Biochemist: Which surface does this antibody Fv cover on its target, a Tox-PL-2 domain-containing protein from Cyanobacteriota?

The target sequence: MQEVLCLTNGADDSVIADLEEAIGNLVVRFPLLHCEECARTLKRWLKQRGIPGKLWRLSTQYDNEDFILSDRLEQQGCSETITENGVHYGVEVYGKIFDNLSRQGLSLEDWVQDFTSLSNQFTVEVIEEF

The starting design: VH: EVQLVQSGAEVKKPGESLKISCKGSGYTFRDYNIGWVRQMPGKGLEWMGYIDLKKSKARYSEKFKVQVTISADKSISTAYLQWSSLKASDTAMYYCARGAPPPEHGFAFDVWGQGTLVTVSS VL: DIVMTQTPLSLSVTPGQPASISCRSSQSLRFSKDIYLLHWYLQKPGQSPQLLIYEASNRFSGVPDRFSGSGSGTDFTLKISRVEAEDVGVYYCMQTKTLKYTFGQGTKVEIK

Structure prediction before any mutation:
Amino acid sequence: MQEVLCLTNGADDSVIADLEEAIGNLVVRFPLLHCEECARTLKRWLKQRGIPGKLWRLSTQYDNEDFILSDRLEQQGCSETITENGVHYGVEVYGKIFDNLSRQGLSLEDWVQDFTSLSNQFTVEVIEEF
Amino acid sequence: EVQLVQSGAEVKKPGESLKISCKGSGYTFRDYNIGWVRQMPGKGLEWMGYIDLKKSKARYSEKFKVQVTISADKSISTAYLQWSSLKASDTAMYYCARGAPPPEHGFAFDVWGQGTLVTVSS
Amino acid sequence: DIVMTQTPLSLSVTPGQPASISCRSSQSLRFSKDIYLLHWYLQKPGQSPQLLIYEASNRFSGVPDRFSGSGSGTDFTLKISRVEAEDVGVYYCMQTKTLKYTFGQGTKVEIK
Repeated sequence: MQEVLCLTNGADDSVIADLEEAIGNLVVRFPLLHCEECARTLKRWLKQRGIPGKLWRLSTQYDNEDFILSDRLEQQGCSETITENGVHYGVEVYGKIFDNLSRQGLSLEDWVQDFTSLSNQFTVEVIEEF
Repeated sequence: EVQLVQSGAEVKKPGESLKISCKGSGYTFRDYNIGWVRQMPGKGLEWMGYIDLKKSKARYSEKFKVQVTISADKSISTAYLQWSSLKASDTAMYYCARGAPPPEHGFAFDVWGQGTLVTVSS
Repeated sequence: DIVMTQTPLSLSVTPGQPASISCRSSQSLRFSKDIYLLHWYLQKPGQSPQLLIYEASNRFSGVPDRFSGSGSGTDFTLKISRVEAEDVGVYYCMQTKTLKYTFGQGTKVEIK
């Protein structure tokens, strides 16, 4: 007599939460203006563990748009720009994007919506899948 | 013609709730921010917050973020300022204003409502 | 939060004479290379505020050319080259450089 069991993803939620906590502890080590170093370090950390991800780049549209503001930082009482060249990076892991601005990852939509530039127009692109 | 028309004057008692409105016309409502500004009798202008209608996200002055709620109904081009429990110190004139993003006016308030006088007394 | 400090807080001017109002911010209001997110408003007696100058130096539509704005960084000035009776009211600077806006205290302009 042969039994076939179909299991669904209960254990995946616990493993993902542990991973997200570890990522959060890593990314908060990077100060403001160090988002590229944060993203590259997180990418290396994930690749060493065989965890797939995507490197995202968010860029302002026009030459005179060097500054980007973050709602996450404003909520923490910080009004400073997150960049001085109009570029910010994040790493997507299991549908959430992590950067050096908060411990928690955000959906792509929420991540893009967190940012304000002079035109409020951004180019958002995957520059590497790993 | 671009206009913001606010709801009429209110006389309330402490502890009552209130929701005042600001209706925009003559422009694409969802493309602009709507800010709220308080002016207490004989005092200057205080920025309370605004709603970013493209993002459907309200941003608040630290002073006001636990005292009021800013919202909007895009289907009727109307923004709202709301108190759950008024205090006598809420007696003031309240203006709404349209924030015009670049390239227009750098988020400056380029169009203002006529104001709503709120009087809270027992 | 960015603190905006106006000087003077009150100004009495003979008609036809110039007036100058200063606004100082606690942080730079530079948002890009040539853009400072500092604006000037006039509130005439009994009226809603009205925009005069946006982005430090640009006159809003319909504002007379006797009004001019200048400045950069943390220091900004509104000038009225020849004050008229209709210019009476309270002048405010406001910054929109951060996501939380702030007004100056206001400068009351009166005719002598």

Structural biologist: Mostly loops, with a few helical residues. The patch includes hydrophobic Phe67 and Leu69, acidic Asp71 and Glu74, and the stretch from Gln113 to Asn120. Numbering runs sequentially along each chain, not by an antibody scheme. Every structure and outcome here is a model's prediction, not a laboratory measurement.

Biochemist: What happens with heavy-chain Pro102Arg plus light-chain Ile35Gly?

Structural biologist: Both original residues, in CDR-H3 and CDR-L1, rest against target Leu118. Predicted binding is stronger, and this design becomes the baseline. The pose shifts, Gly35 makes no lasting contact, and Arg102 keeps touching Leu118 while adding a backbone-to-backbone hydrogen bond. Replacing proline frees a backbone NH, which may help, but this comparison cannot separate the two substitutions.

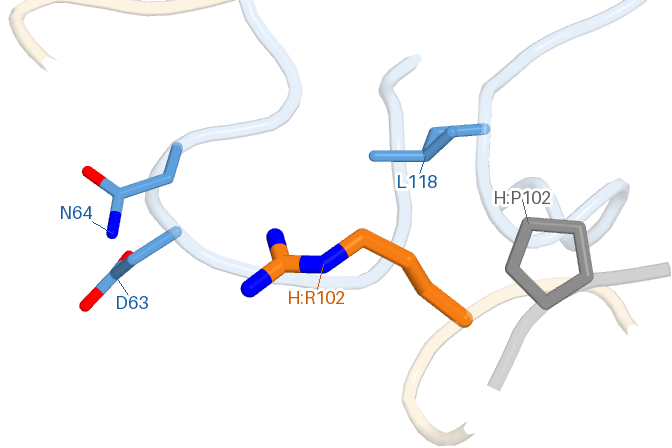
Heavy-chain Pro102Arg, with the old side chain gray, the new one orange, and target Asp63, Asn64 and Leu118 blue. The close-ups each come from a single predicted structure, whose polar contacts are dashed; the text follows the consensus of the predictions, so the two can differ.

Biochemist: And heavy-chain Lys57Asp with Arg59Leu?

Structural biologist: These CDR-H2 residues both form salt bridges with target Asp71, and Arg59 also hydrogen-bonds to target Thr116. The calculation strongly disfavors the pair and cannot place the antibody reliably. Removing both positive charges and setting a carboxylate near Asp71 probably turns attraction into repulsion.

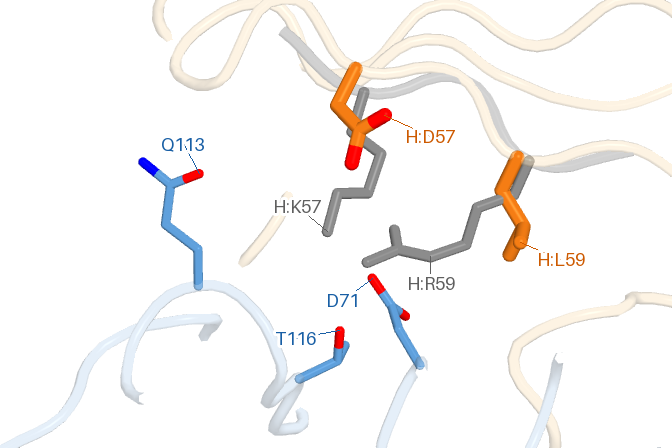
Heavy-chain Lys57Asp and Arg59Leu, overlaid on the earlier pose, with target Asp71, Gln113 and Thr116.

Biochemist: What about light-chain Ser32Ile?

Structural biologist: In the baseline, this CDR-L1 serine only grazes target Asn64. Predicted binding is about the same, so serine stays. Isoleucine lies against target Tyr62 and bonds through its backbone to Asp63, while heavy-chain Lys55 loses a hydrogen bond to target Thr116. The gains and losses may cancel.

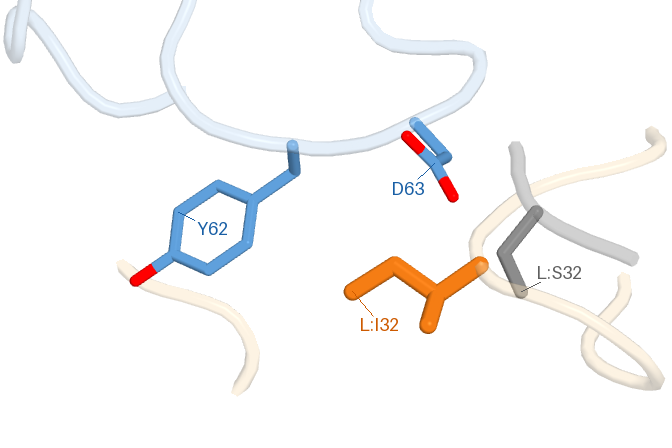
Light-chain Ser32Ile near target Tyr62 and Asp63, with the old binder overlaid on the new pose.

Biochemist: How does light-chain Lys97Arg fare?

Structural biologist: The CDR-L3 lysine leans on target Phe67. Arginine is favored by the calculation and joins the baseline. In a shifted pose, it hydrogen-bonds to the backbone of target Ser79, and light-chain Ser32 gains a hydrogen bond to target Asn64. The broad guanidinium group plausibly reaches a carbonyl that lysine serves less well.

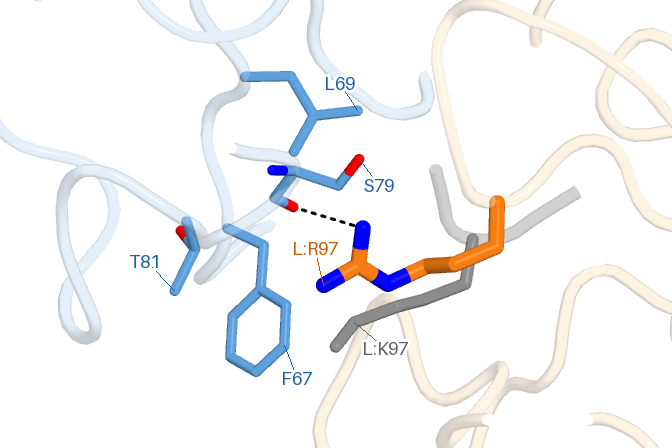
Light-chain Lys97Arg with target Phe67, Leu69, Ser79 and Thr81.

Biochemist: What does heavy-chain Arg102Val do?

Structural biologist: Arg102 holds target Leu118 through packing and a backbone hydrogen bond. With valine, predicted binding is weaker, so arginine remains. Valine preserves both interactions, although light-chain Ser32 loses its bond to target Asn64. The contacts at position 102 itself don't explain the difference.

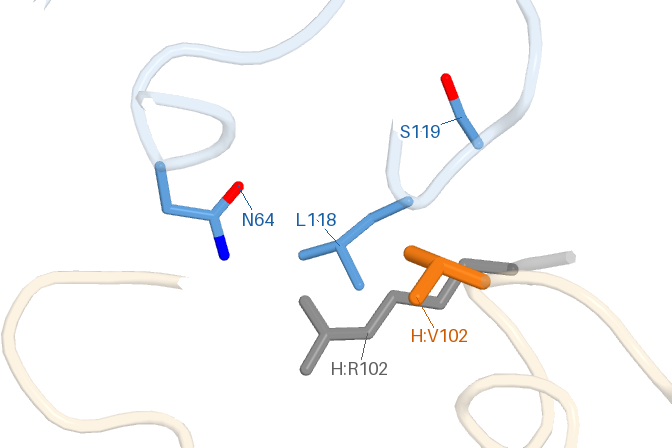
Heavy-chain Arg102Val with target Asn64, Leu118 and Ser119.

Biochemist: Suppose heavy-chain Arg102Val comes with light-chain Thr98Ile?

Structural biologist: Arg102 meets target Leu118, and Thr98, in CDR-L3, sits against target Ser79. This design is heavily disfavored, and no dependable pose emerges. Valine alone costs less, so isoleucine probably adds harm, perhaps by putting a larger, nonpolar group beside that serine.

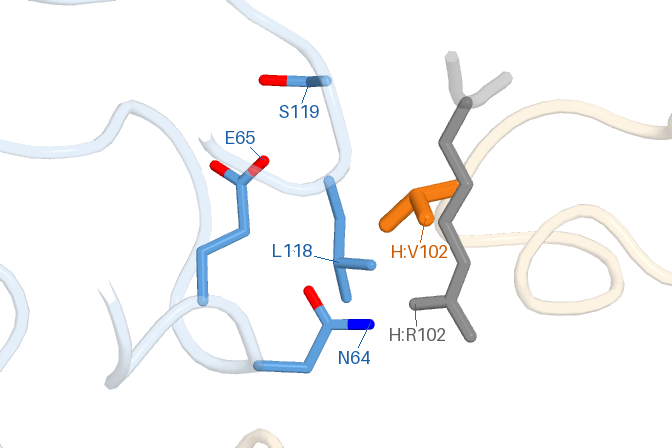
Heavy-chain Arg102Val with target Asn64, Glu65, Leu118 and Ser119.

Biochemist: And heavy-chain Phe107Gly with light-chain Asp34Gly?

Structural biologist: Phe107, in CDR-H3, brushes target Thr116, Ser117 and Leu118, while Asp34, in CDR-L1, hydrogen-bonds to target Asn64. Predicted binding is far weaker. The antibody shifts, Gly107 just reaches Leu118, Gly34 has no stable contact, and heavy-chain Arg102 loses its backbone bond. The glycines may loosen their loops, though neither can be blamed individually.

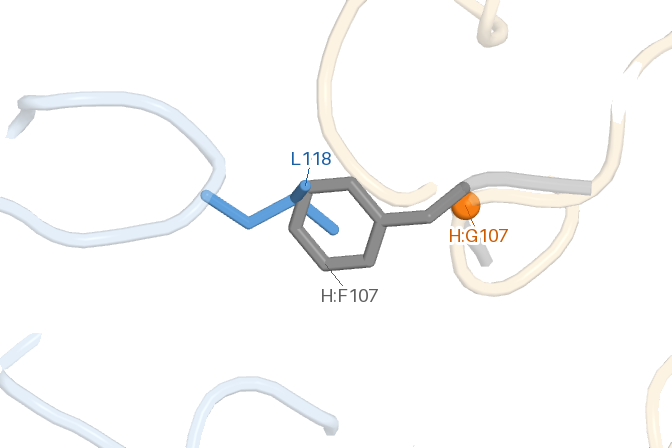
Heavy-chain Phe107Gly beside target Leu118, with the old binder overlaid on the new pose.

Biochemist: What of light-chain Thr98Ala with Lys100Arg?

Structural biologist: In CDR-L3, Thr98 touches target Ser79 and Lys100 touches target Glu74. The calculation disfavors this design by a wide margin. Arg100 gains a salt bridge to Glu74 and a hydrogen bond to Ser79, but the pose moves, Ala98 merely skims target Leu118, and heavy-chain Arg102 lets go of that leucine. The new bonds apparently cannot repay those losses.

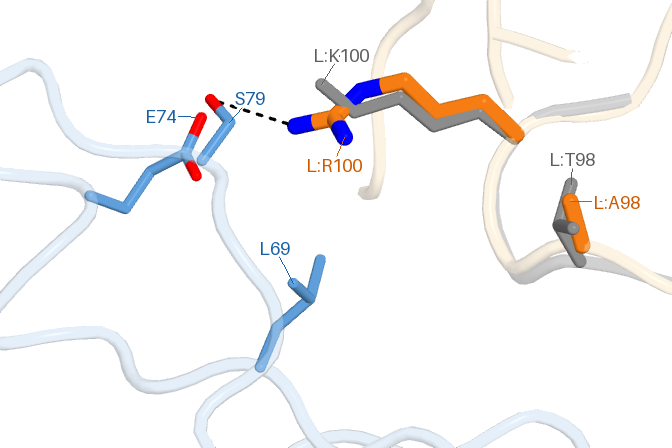
Light-chain Thr98Ala and Lys100Arg near target Leu69, Glu74 and Ser79, with the old binder overlaid on the new pose.

Biochemist: How about heavy-chain Phe107Trp?

Structural biologist: Phenylalanine makes only glancing contact with target Thr116 through Leu118. Predicted binding is essentially unchanged, and the baseline keeps Phe107. Tryptophan hydrogen-bonds to the target backbone at Ser117 and Leu118 and presses against Leu118 and Asn120. A larger aromatic seems to fit, but its extra contacts bring no clear advantage.

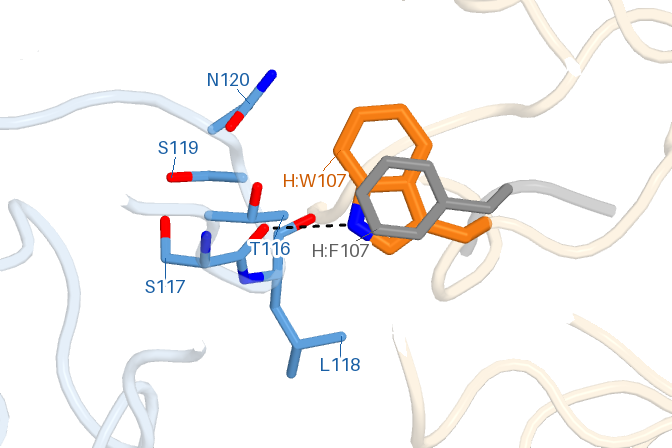
Heavy-chain Phe107Trp with target Thr116, Ser117, Leu118, Ser119 and Asn120.

Biochemist: And light-chain Lys100Arg by itself?

Structural biologist: The lysine lies along target Glu74. Predicted binding weakens, so lysine is retained. Arginine bonds to the backbone of target Ser79, and in the altered pose heavy-chain Lys55 and Arg102 lose their bonds to the target backbone at Gln113 and Leu118, respectively. It may draw the antibody out of position. The larger drop when light-chain Thr98Ala accompanies it suggests that threonine matters too.

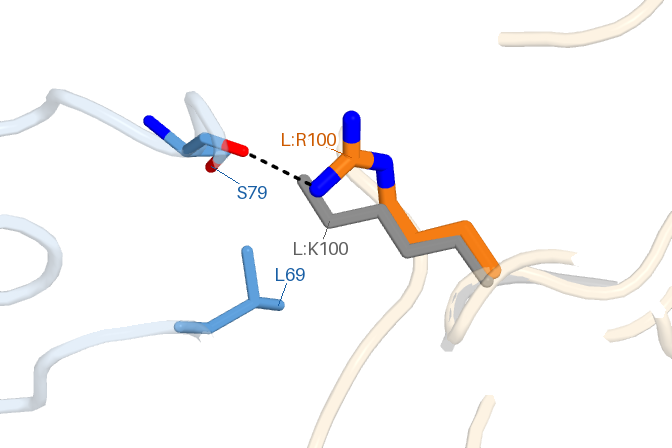
Light-chain Lys100Arg near target Leu69 and Ser79, with the old binder overlaid on the new pose.

Biochemist: What happens with heavy-chain Lys55Gln?

Structural biologist: This CDR-H2 lysine touches target Gln113 and hydrogen-bonds to the backbone there and at Phe115. Glutamine is strongly disfavored by the calculation. It settles against target Asn120 as the pose changes, and heavy-chain Arg102 and light-chain Phe31 both leave target Leu118. Lysine's charged amino group likely anchors those carbonyls in a way that shorter, neutral glutamine cannot.

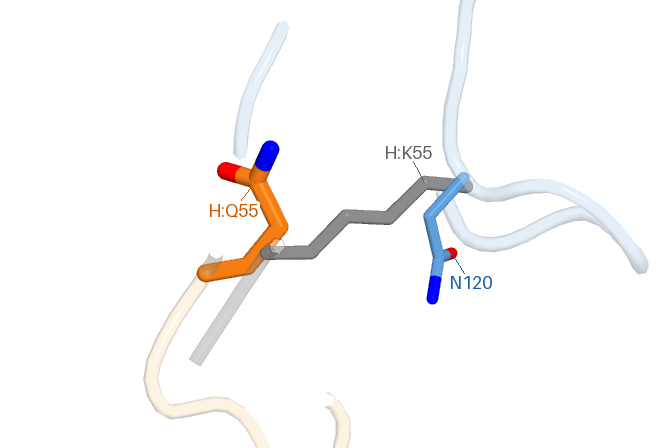
Heavy-chain Lys55Gln beside target Asn120, with the old binder overlaid on the new pose.

Biochemist: And heavy-chain Arg59Leu with Pro101Gln?

Structural biologist: Arg59 pairs with target Asp71, and Pro101, in CDR-H3, nestles against target Ser119 and Asn120. Predicted binding is much weaker, with no trustworthy pose to inspect. Both designs containing Arg59Leu fare badly, which hints that the salt bridge matters, but neither isolates it, and losing proline's rigidity could contribute.

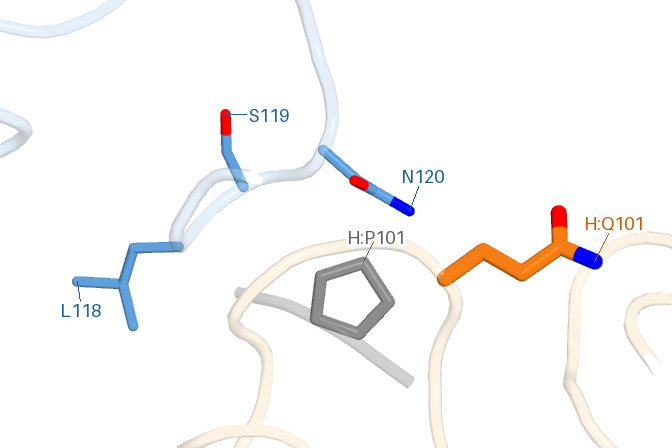
Heavy-chain Pro101Gln, overlaid on the earlier pose, with target Leu118, Ser119 and Asn120.

Biochemist: How does light-chain Gly35Ile compare?

Structural biologist: The glycine has no consistent target partner, and this substitution restores the starting residue. Predicted binding is stronger, making this the baseline. Isoleucine fits against target Asn64 and Leu118, probably filling space that glycine leaves open. That suggests the gain in the first paired substitution comes from heavy-chain Pro102Arg.

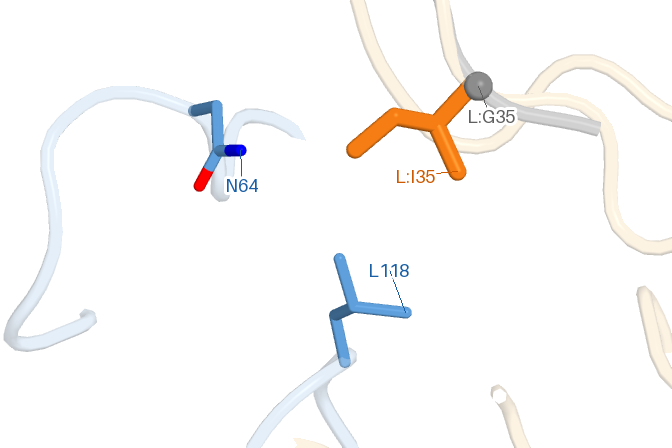
Light-chain Gly35Ile with target Asn64 and Leu118.

Biochemist: What about light-chain Arg97Leu?

Structural biologist: Arg97 rests on target Phe67 and hydrogen-bonds to the backbone of target Ser79. The calculation sharply disfavors leucine and leaves the pose uncertain, so arginine stays. Leucine is shorter than arginine or lysine and lacks their charged, hydrogen-bonding tips, so hydrophobic bulk alone appears insufficient.

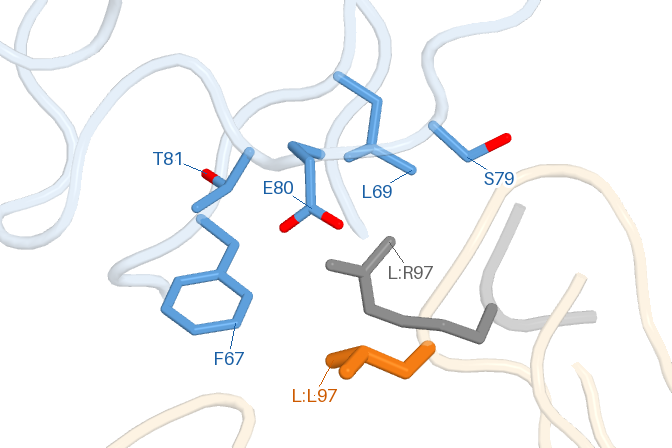
Light-chain Arg97Leu with target Phe67, Leu69, Ser79, Glu80 and Thr81.

Biochemist: Which design ranks highest overall?

Structural biologist: The one with heavy-chain Pro102Arg and light-chain Lys97Arg, and with light-chain Ile35 back in place. Its predicted binding is far stronger than the starting design's, and its interface is modelled with confidence.

Its sequence: VH: EVQLVQSGAEVKKPGESLKISCKGSGYTFRDYNIGWVRQMPGKGLEWMGYIDLKKSKARYSEKFKVQVTISADKSISTAYLQWSSLKASDTAMYYCARGAPRPEHGFAFDVWGQGTLVTVSS VL: DIVMTQTPLSLSVTPGQPASISCRSSQSLRFSKDIYLLHWYLQKPGQSPQLLIYEASNRFSGVPDRFSGSGSGTDFTLKISRVEAEDVGVYYCMQTRTLKYTFGQGTKVEIK

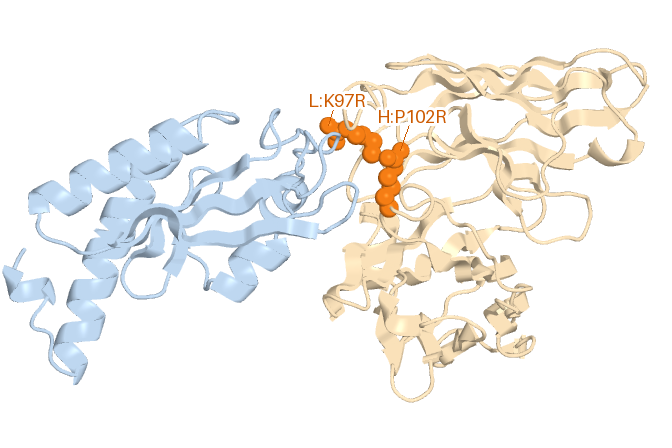
The final complex, with the target pale blue, the binder pale orange, and side chains that differ from the start as orange spheres.

Biochemist: So what does this target want from a binder?

Structural biologist: The predictions favor positive side chains in CDR-H2: heavy-chain Lys55 for the target backbone at Gln113 and Phe115, and heavy-chain Lys57 and Arg59 for target Asp71. They favor enclosing target Leu118 with heavy-chain Arg102 and hydrophobic light-chain Phe31, Ile35 and Leu37. In light-chain CDR-L3, they prefer Arg97 reaching target Phe67 and Ser79, small polar Thr98 beside that serine, and Lys100 against target Glu74. Either phenylalanine or tryptophan suits heavy-chain position 107.

They disfavor stripping those positive charges, putting glycine where a side chain packs, and adding new bonds at the expense of the hold on target Leu118.